Tuning a minibinder against a Glutamicibacter DUF4262 protein

The binder covers an exposed strand edge of a DUF4262 domain-containing protein from Glutamicibacter, along with the helices on either side. Its own first strand runs along that edge, joined to it by backbone hydrogen bonds. All structures and binding effects here are computed predictions, with no experimental measurements behind them.

Target: MSFEQVRHSMNERIKKYGFTIQYVEAEETSECFAYTIGLTDFGQPEFCVRGMTMEDSGIILNGVATDILHRGDFYAAGHTAAWKGNRILYFARMRGARNYALGVYSRYGSRARVLEIHLMPEGFPAACGGFHPTQN

Starting binder: MPRIIEKVIDYQIDPETKEAKLFAFVRYTDSDGEEKELAVGDSTQKIEDPDFPNIDTTPPKRALRRAIERILSQ

This is the structural model for those sequences.
């Protein structure tokens, strides 16, 4: 499949679903990560998770993207959100995002904003600093 | 000399059809330094629960490995 066919397929999927997820496999010197592409079209940041399996990354990223697209939720750096198992998602500005979310910057250039999501350990208290409660 | 940039699995969860649609590609630079992408397959998997998708990554990983072998053998 050519470069143009790859881009066309991605564009059709983003058009249909509002976003897609790209999972990047770990290498010997780098951890795996995953990120959304498409949420920028709705004036929202994209999101990245690092060091998680494709399945776990998908659960978090789909949950957050669905909350945004279907419930009108909004997340910014410093926000927290409730997560299943009495855990918390923490949203942070992603340093060096251009070196990770290649697909986002290829599509959106300087329009892109990327937040990293951290799944906090059980028992981590919800701190002040803004949050959007969610039931994912 | 070709160089591998990254191995990518692009995917969607379709809640209406209860399917995960996967699309694998390798991003690389060719011998002339041009960035390229080699698509190596797509697949669709049934999922039982869209909130807890159980995605089988073995087929796309195998396809990515084969694509890398082809790129590096140029």
């Amino acid at each position: 499949m050519s470069f143009e066919q790859v881009r066309h397929s991605m564009n059709e999927r983003i058009k249909k679903y509002g976003f897609t997820i790209q999972y990047v496999e770990a290498e010997e010197t780098s951890e795996c990560f995953a990120y959304t592409i498409g949420l920028t079209d709705f004036g929202q940041p994209e999101f990245c998770v690092r060091g998680m399996t494709m399945e776990d990354s998908g659960i978090i990223l789909n949950g957050v993207a669905t909350d945004i697209l279907h419930r009108g939720d909004f997340y910014a750096a410093g926000h927290t959100a409730a997560w299943k198992g009495n855990r918390i998602l923490y949203f942070a500005r992603m340093r060096g995002a251009r070196n990770y979310a290649l697909g986002v910057y290829s599509r959106y250039g300087s329009r892109a904003r990327v937040l990293e999501i951290h799944l906090m350990p059980e028992g981590f208290p919800a701190a002040c600093g803004g949050f959007h409660p969610t039931q994912n | 000399m070709p160089r591998i940039i990254e191995k990518v699995i692009d995917y969607q969860i379709d809640p209406e059809t209860k399917e995960a649609k996967l699309f694998a590609f390798v991003r690389y630079t060719d011998s002339d330094g041009e960035e390229k992408e080699l698509a190596v397959g797509d697949s669709t998997q049934k999922i039982e629960d869209p909130d807890f998708p159980n995605i089988d990554t073995t087929p796309p990983k195998r396809a990515l490995r084969r694509a890398i072998e082809r790129i590096l053998s140029q």

Each variant is compared with its parent, the best design up to that point.

The first variant combines I5->W and Q12->D on the first strand. I5 only grazes target L102, while Q12 lies against target R13, Y17 and T20 and hydrogen-bonds to T20. The prediction flags a large affinity loss. No reliable bound structure emerges, so neither the bulky tryptophan nor the new charge can be singled out.

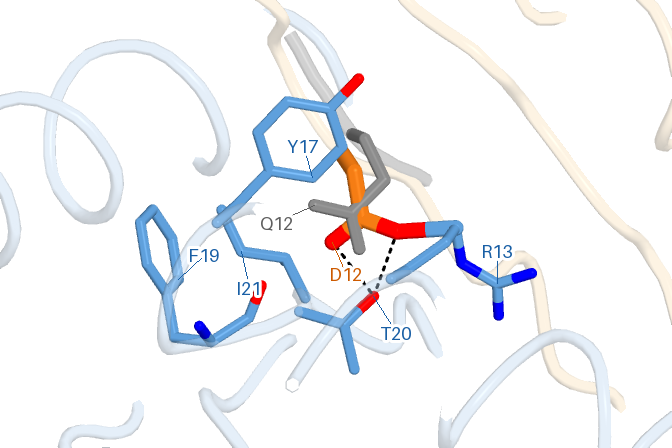
Q12->D beside target R13, Y17 and T20, with the old side chain gray, the new one orange and target residues blue. The close-ups each come from a single predicted structure, whose polar contacts are dashed; the description keeps to bonds found in a majority of the models.

Next come F23->L, on the second strand against target M1 and V6, and P53->V, in a loop against target I59. Once they are made, the predicted interaction is essentially preserved. Leucine keeps M1 but loses V6, and valine just brushes target E55, so the lost contacts seem dispensable.

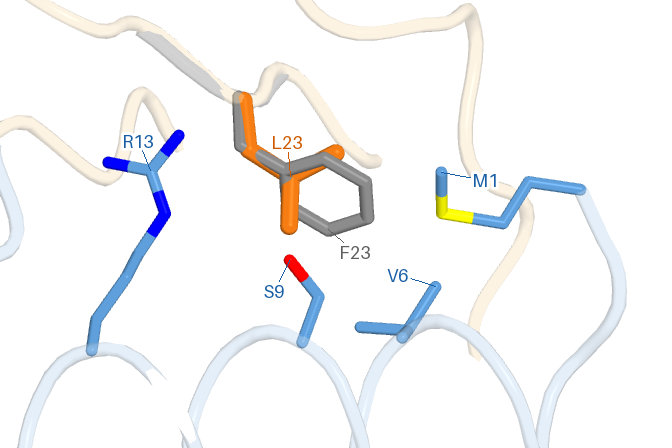
F23->L with target M1, V6, S9 and R13.

E6->M replaces a first-strand glutamate resting on target V24 and L102. The binder is expected to bind about as well as before. Methionine touches the same residues, suggesting that extra hydrophobicity alone buys little here.

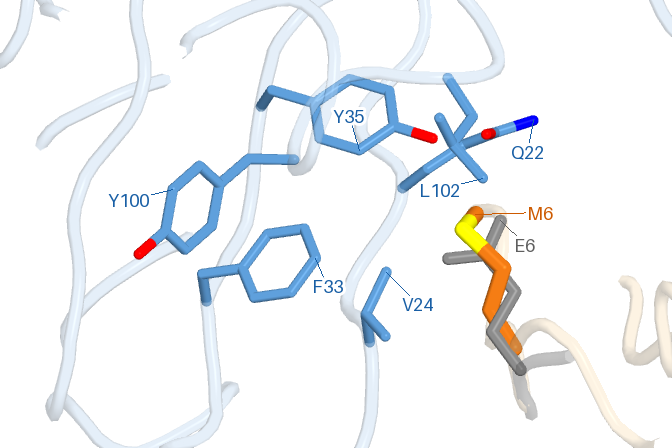
E6->M with target V24, Y100 and L102.

A39->P alters a third-strand alanine that touches target M1. It is flagged as a predicted affinity gain and is carried forward. Proline meets target S2, Q5 and V6, and binder E37 now reaches V6 too. The rigid ring probably fits the start of the target's first helix better than a lone methyl group does.

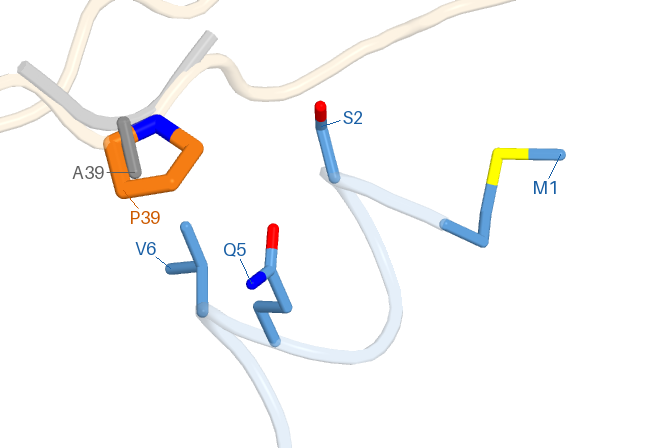
A39->P with target M1, S2, Q5 and V6.

D10->S comes with E37->W. On the first strand, D10 forms a salt bridge with target R13 and hydrogen bonds with T20 and Q22, while third-strand E37 lies against target F3 and V6. With both made, the modelled interaction is weakened. Serine keeps a bond to T20 but loses the salt bridge and Q22. Tryptophan still covers F3 and V6, but its backbone bond shifts from F3 to S2. Either change could be responsible.

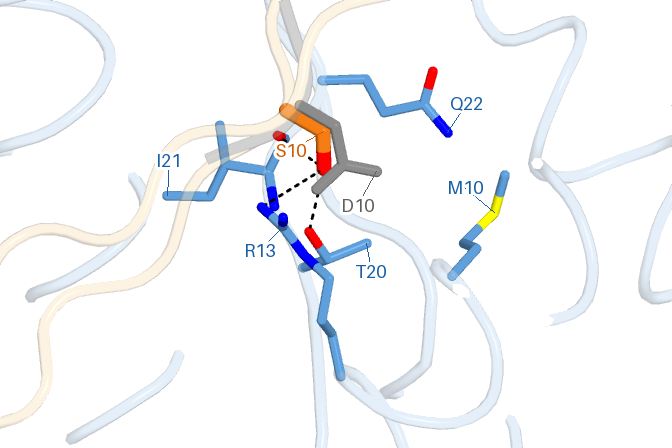
D10->S with target R13, T20, I21 and Q22.

K36->Q changes a third-strand lysine with no lasting target contact. Predicted binding ends up much the same. Glutamine only skims target M1 and F3, presumably too lightly to matter.

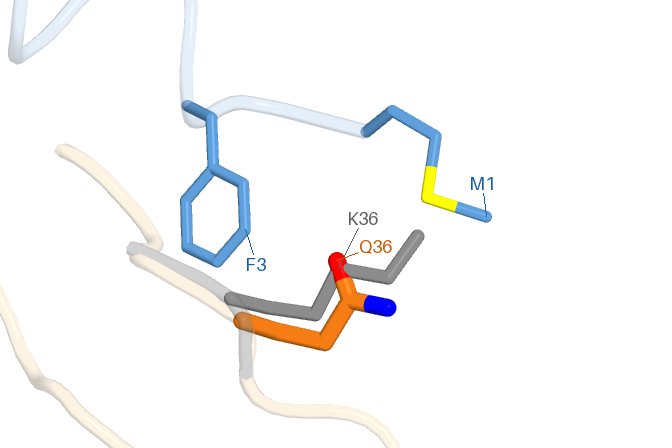
K36->Q with target M1 and F3.

K7->R and Y11->F both sit on the first strand. K7 forms salt bridges with target E25 and E27. Y11 lies against target I21, Y23, M54 and G58 and hydrogen-bonds to the backbone of M54 and G58. The prediction flags a gain, and this becomes the parent. Arginine keeps the salt bridges and adds backbone bonding to target E25 and A26, while phenylalanine keeps the ring contacts without the hydroxyl's bonds. Arginine's wider hydrogen bonding is a plausible cause, though the pair is not separated.

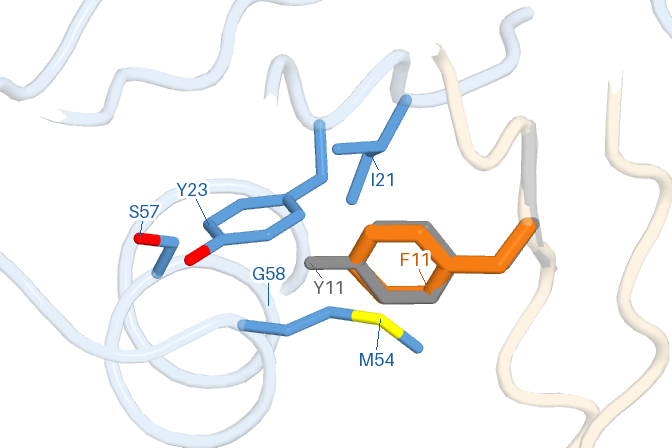
Y11->F with target I21, Y23, M54 and G58.

Q12->S shortens the glutamine touching target Y17 and T20, and I55->D replaces a loop isoleucine resting on target M54. Once they are in, the predicted interaction is undermined. Serine keeps both partners, but aspartate loses hold of the target, and binder D14 loses Y17. Swapping a hydrophobic contact for a charge is a likely cost.

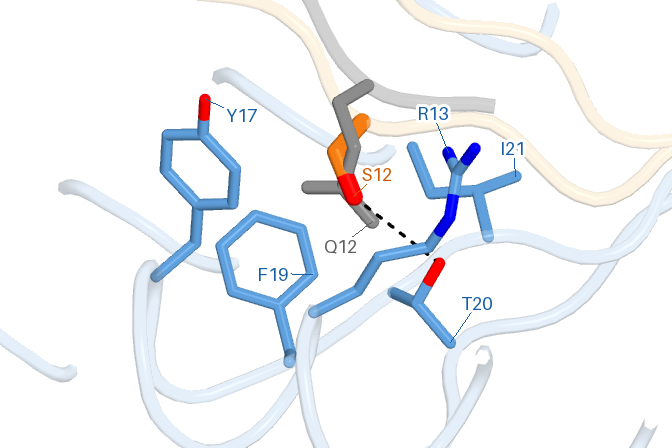
Q12->S with target R13, Y17 and T20.

E6->Q neutralizes the residue on target V24 and L102, and D10->E lengthens the one bonded to target R13, T20 and Q22. The binder is predicted to bind better, and both are kept. Glutamine, whose amide can donate a hydrogen bond, gains one to the backbone of target Y100. Glutamate retains the polar contacts and also reaches target M10. Either addition may help.

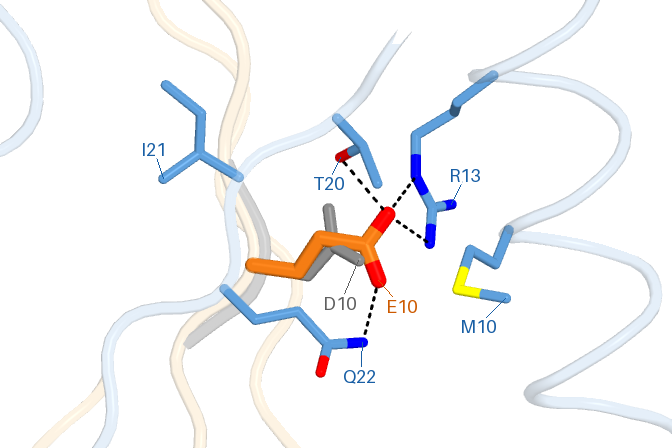
D10->E with target M10, R13, T20 and Q22.

E10->A strips away that polar side chain, and R27->N shortens a second-strand arginine lying on target L102. The predicted effect on affinity is negligible. Alanine keeps only M10, asparagine hardly reaches L102, and binder F23 picks up target S9 and M10. The R13 salt bridge thus appears optional, at least in this setting.

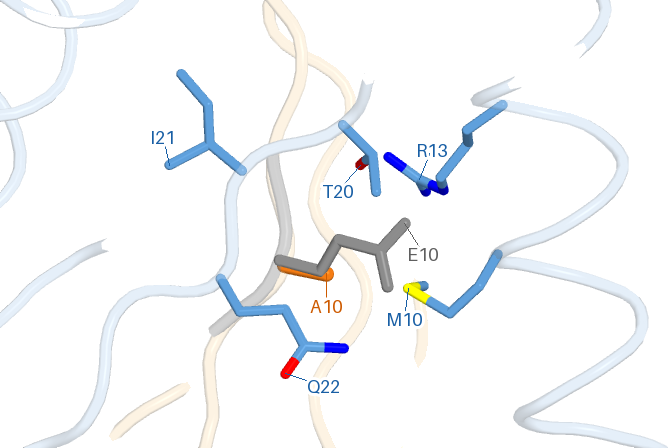
E10->A with target M10, R13, T20 and Q22.

R27->I revisits the contact with target L102, alongside E35->L at a third-strand position with no stable target contact. With these made, the modelled interaction holds steady. Isoleucine only grazes L102 and leucine finds no partner, so the added hydrophobic surface apparently goes unused.

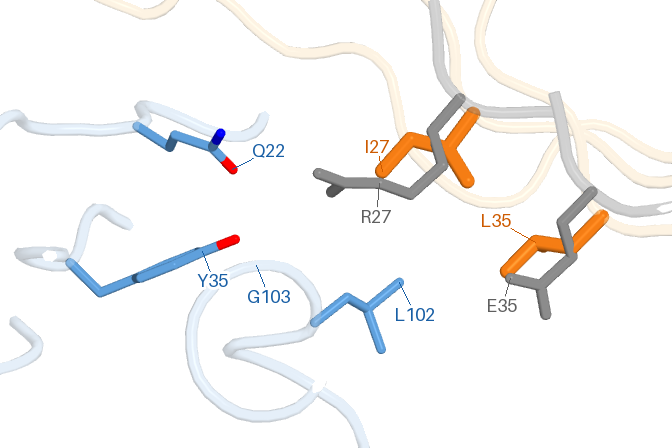
R27->I and E35->L with target Q22, Y35, L102 and G103.

I9->A trims a first-strand residue that rests on target M54 and shares backbone bonding with Y23, while R27->E reverses the charge beside target L102. The binder is predicted to bind far worse, and no trustworthy complex is obtained. Since position 27 tolerates asparagine and isoleucine, losing the bulk of I9 is the natural suspect, but the negative charge may also hurt.

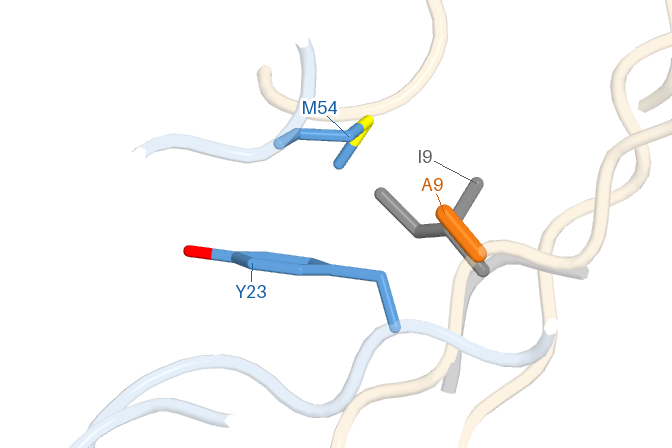
I9->A with target Y23 and M54.

F11->Y restores the hydroxyl on the ring against target I21, Y23, M54 and G58, and K61->E changes a helix lysine lying on target E25. The prediction flags no real change. Tyrosine regains its bonds to the M54 and G58 backbone, while glutamate puts a like charge near E25. The effects may cancel, or both may be small.

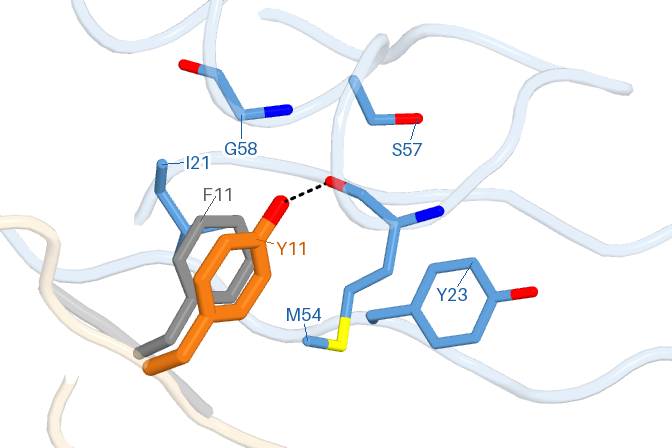
F11->Y with target I21, Y23, M54 and G58.

Q12->Y replaces the glutamine that touches target Y17 and bonds to T20. Once it is made, the computed interaction stays level with the parent's. Tyrosine loses the T20 bond but lies against target Y17 and F19, perhaps an even trade.

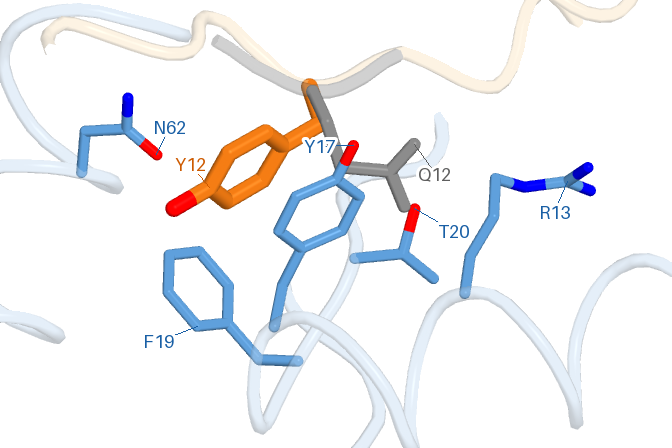
Q12->Y with target Y17, F19 and T20.

R7->Y replaces the arginine bonded to target E25, A26 and E27, and E10->D shortens the glutamate spanning target M10, R13, T20 and Q22. Predicted binding ends up much worse. Tyrosine keeps the strand pairing with E25 but loses the salt bridges and the A26 bond, whereas aspartate loses only M10. Earlier parents carry aspartate here and alanine is tolerated, so the missing positive charge at 7 is the likelier cause.

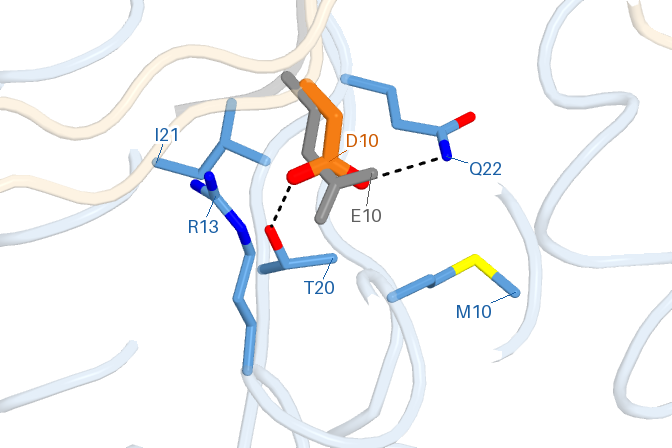
E10->D with target M10, R13, T20 and Q22.

K21->G removes a second-strand lysine close to the like-charged target K16, and N54->V changes a loop residue with a backbone bond to target E55. The prediction flags a gain, and both are kept. Glycine just brushes target R13 and valine just brushes E55, while binder D14 gains a salt bridge with K16. Relief of charge repulsion is a reasonable explanation, although valine may contribute.

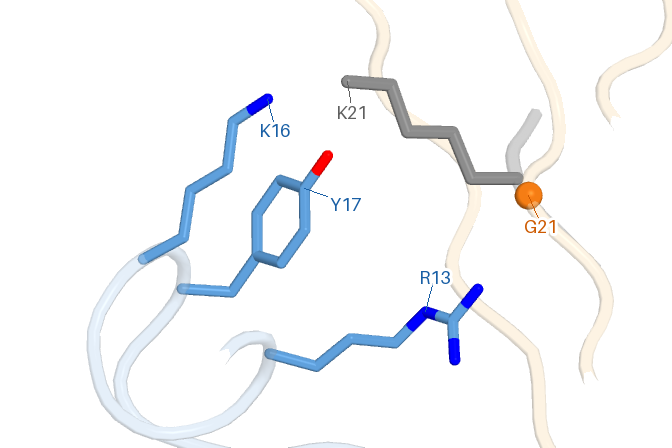
K21->G with target R13, K16 and Y17.

That last variant is the best overall, carrying E6->Q, K7->R, D10->E, Y11->F, K21->G, A39->P and N54->V. It is predicted to bind far better than the starting design, with a confidently modelled interface.

Final binder: MPRIIQRVIEFQIDPETKEAGLFAFVRYTDSDGEEKELPVGDSTQKIEDPDFPVIDTTPPKRALRRAIERILSQ

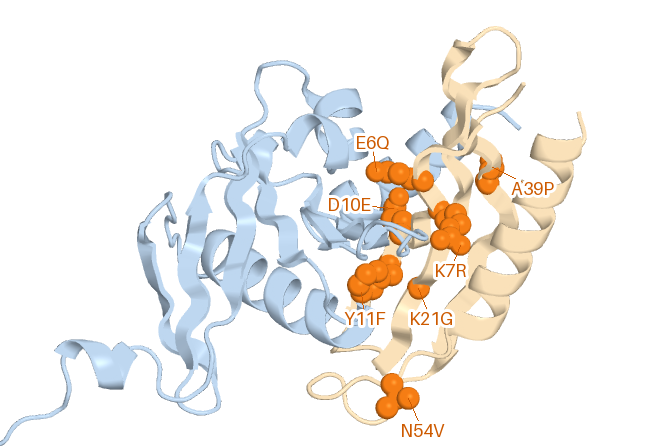
The whole final complex, with the target pale blue, the binder pale orange and side chains that differ from the start as orange spheres.

The predictions favor a first strand paired with target I21, Y23 and E25, carrying a positive side chain at 7 for target E25 and E27, a sizable hydrophobe at 9 for M54, and an aromatic ring at 11 over I21, Y23, M54 and G58. Proline at 39, against the target's first helix, is the only gain isolated to one substitution. Glutamine at 6, glutamate at 10, glycine at 21 and valine at 54 are favored as members of pairs, while positions 23, 35, 36 and 53 look permissive.

With the caution that these changes come in pairs, the predictions argue against losing the charge at 7, shrinking 9, putting aspartate at 55 or keeping a lysine near target K16. The combinations I5->W with Q12->D and D10->S with E37->W are also best avoided.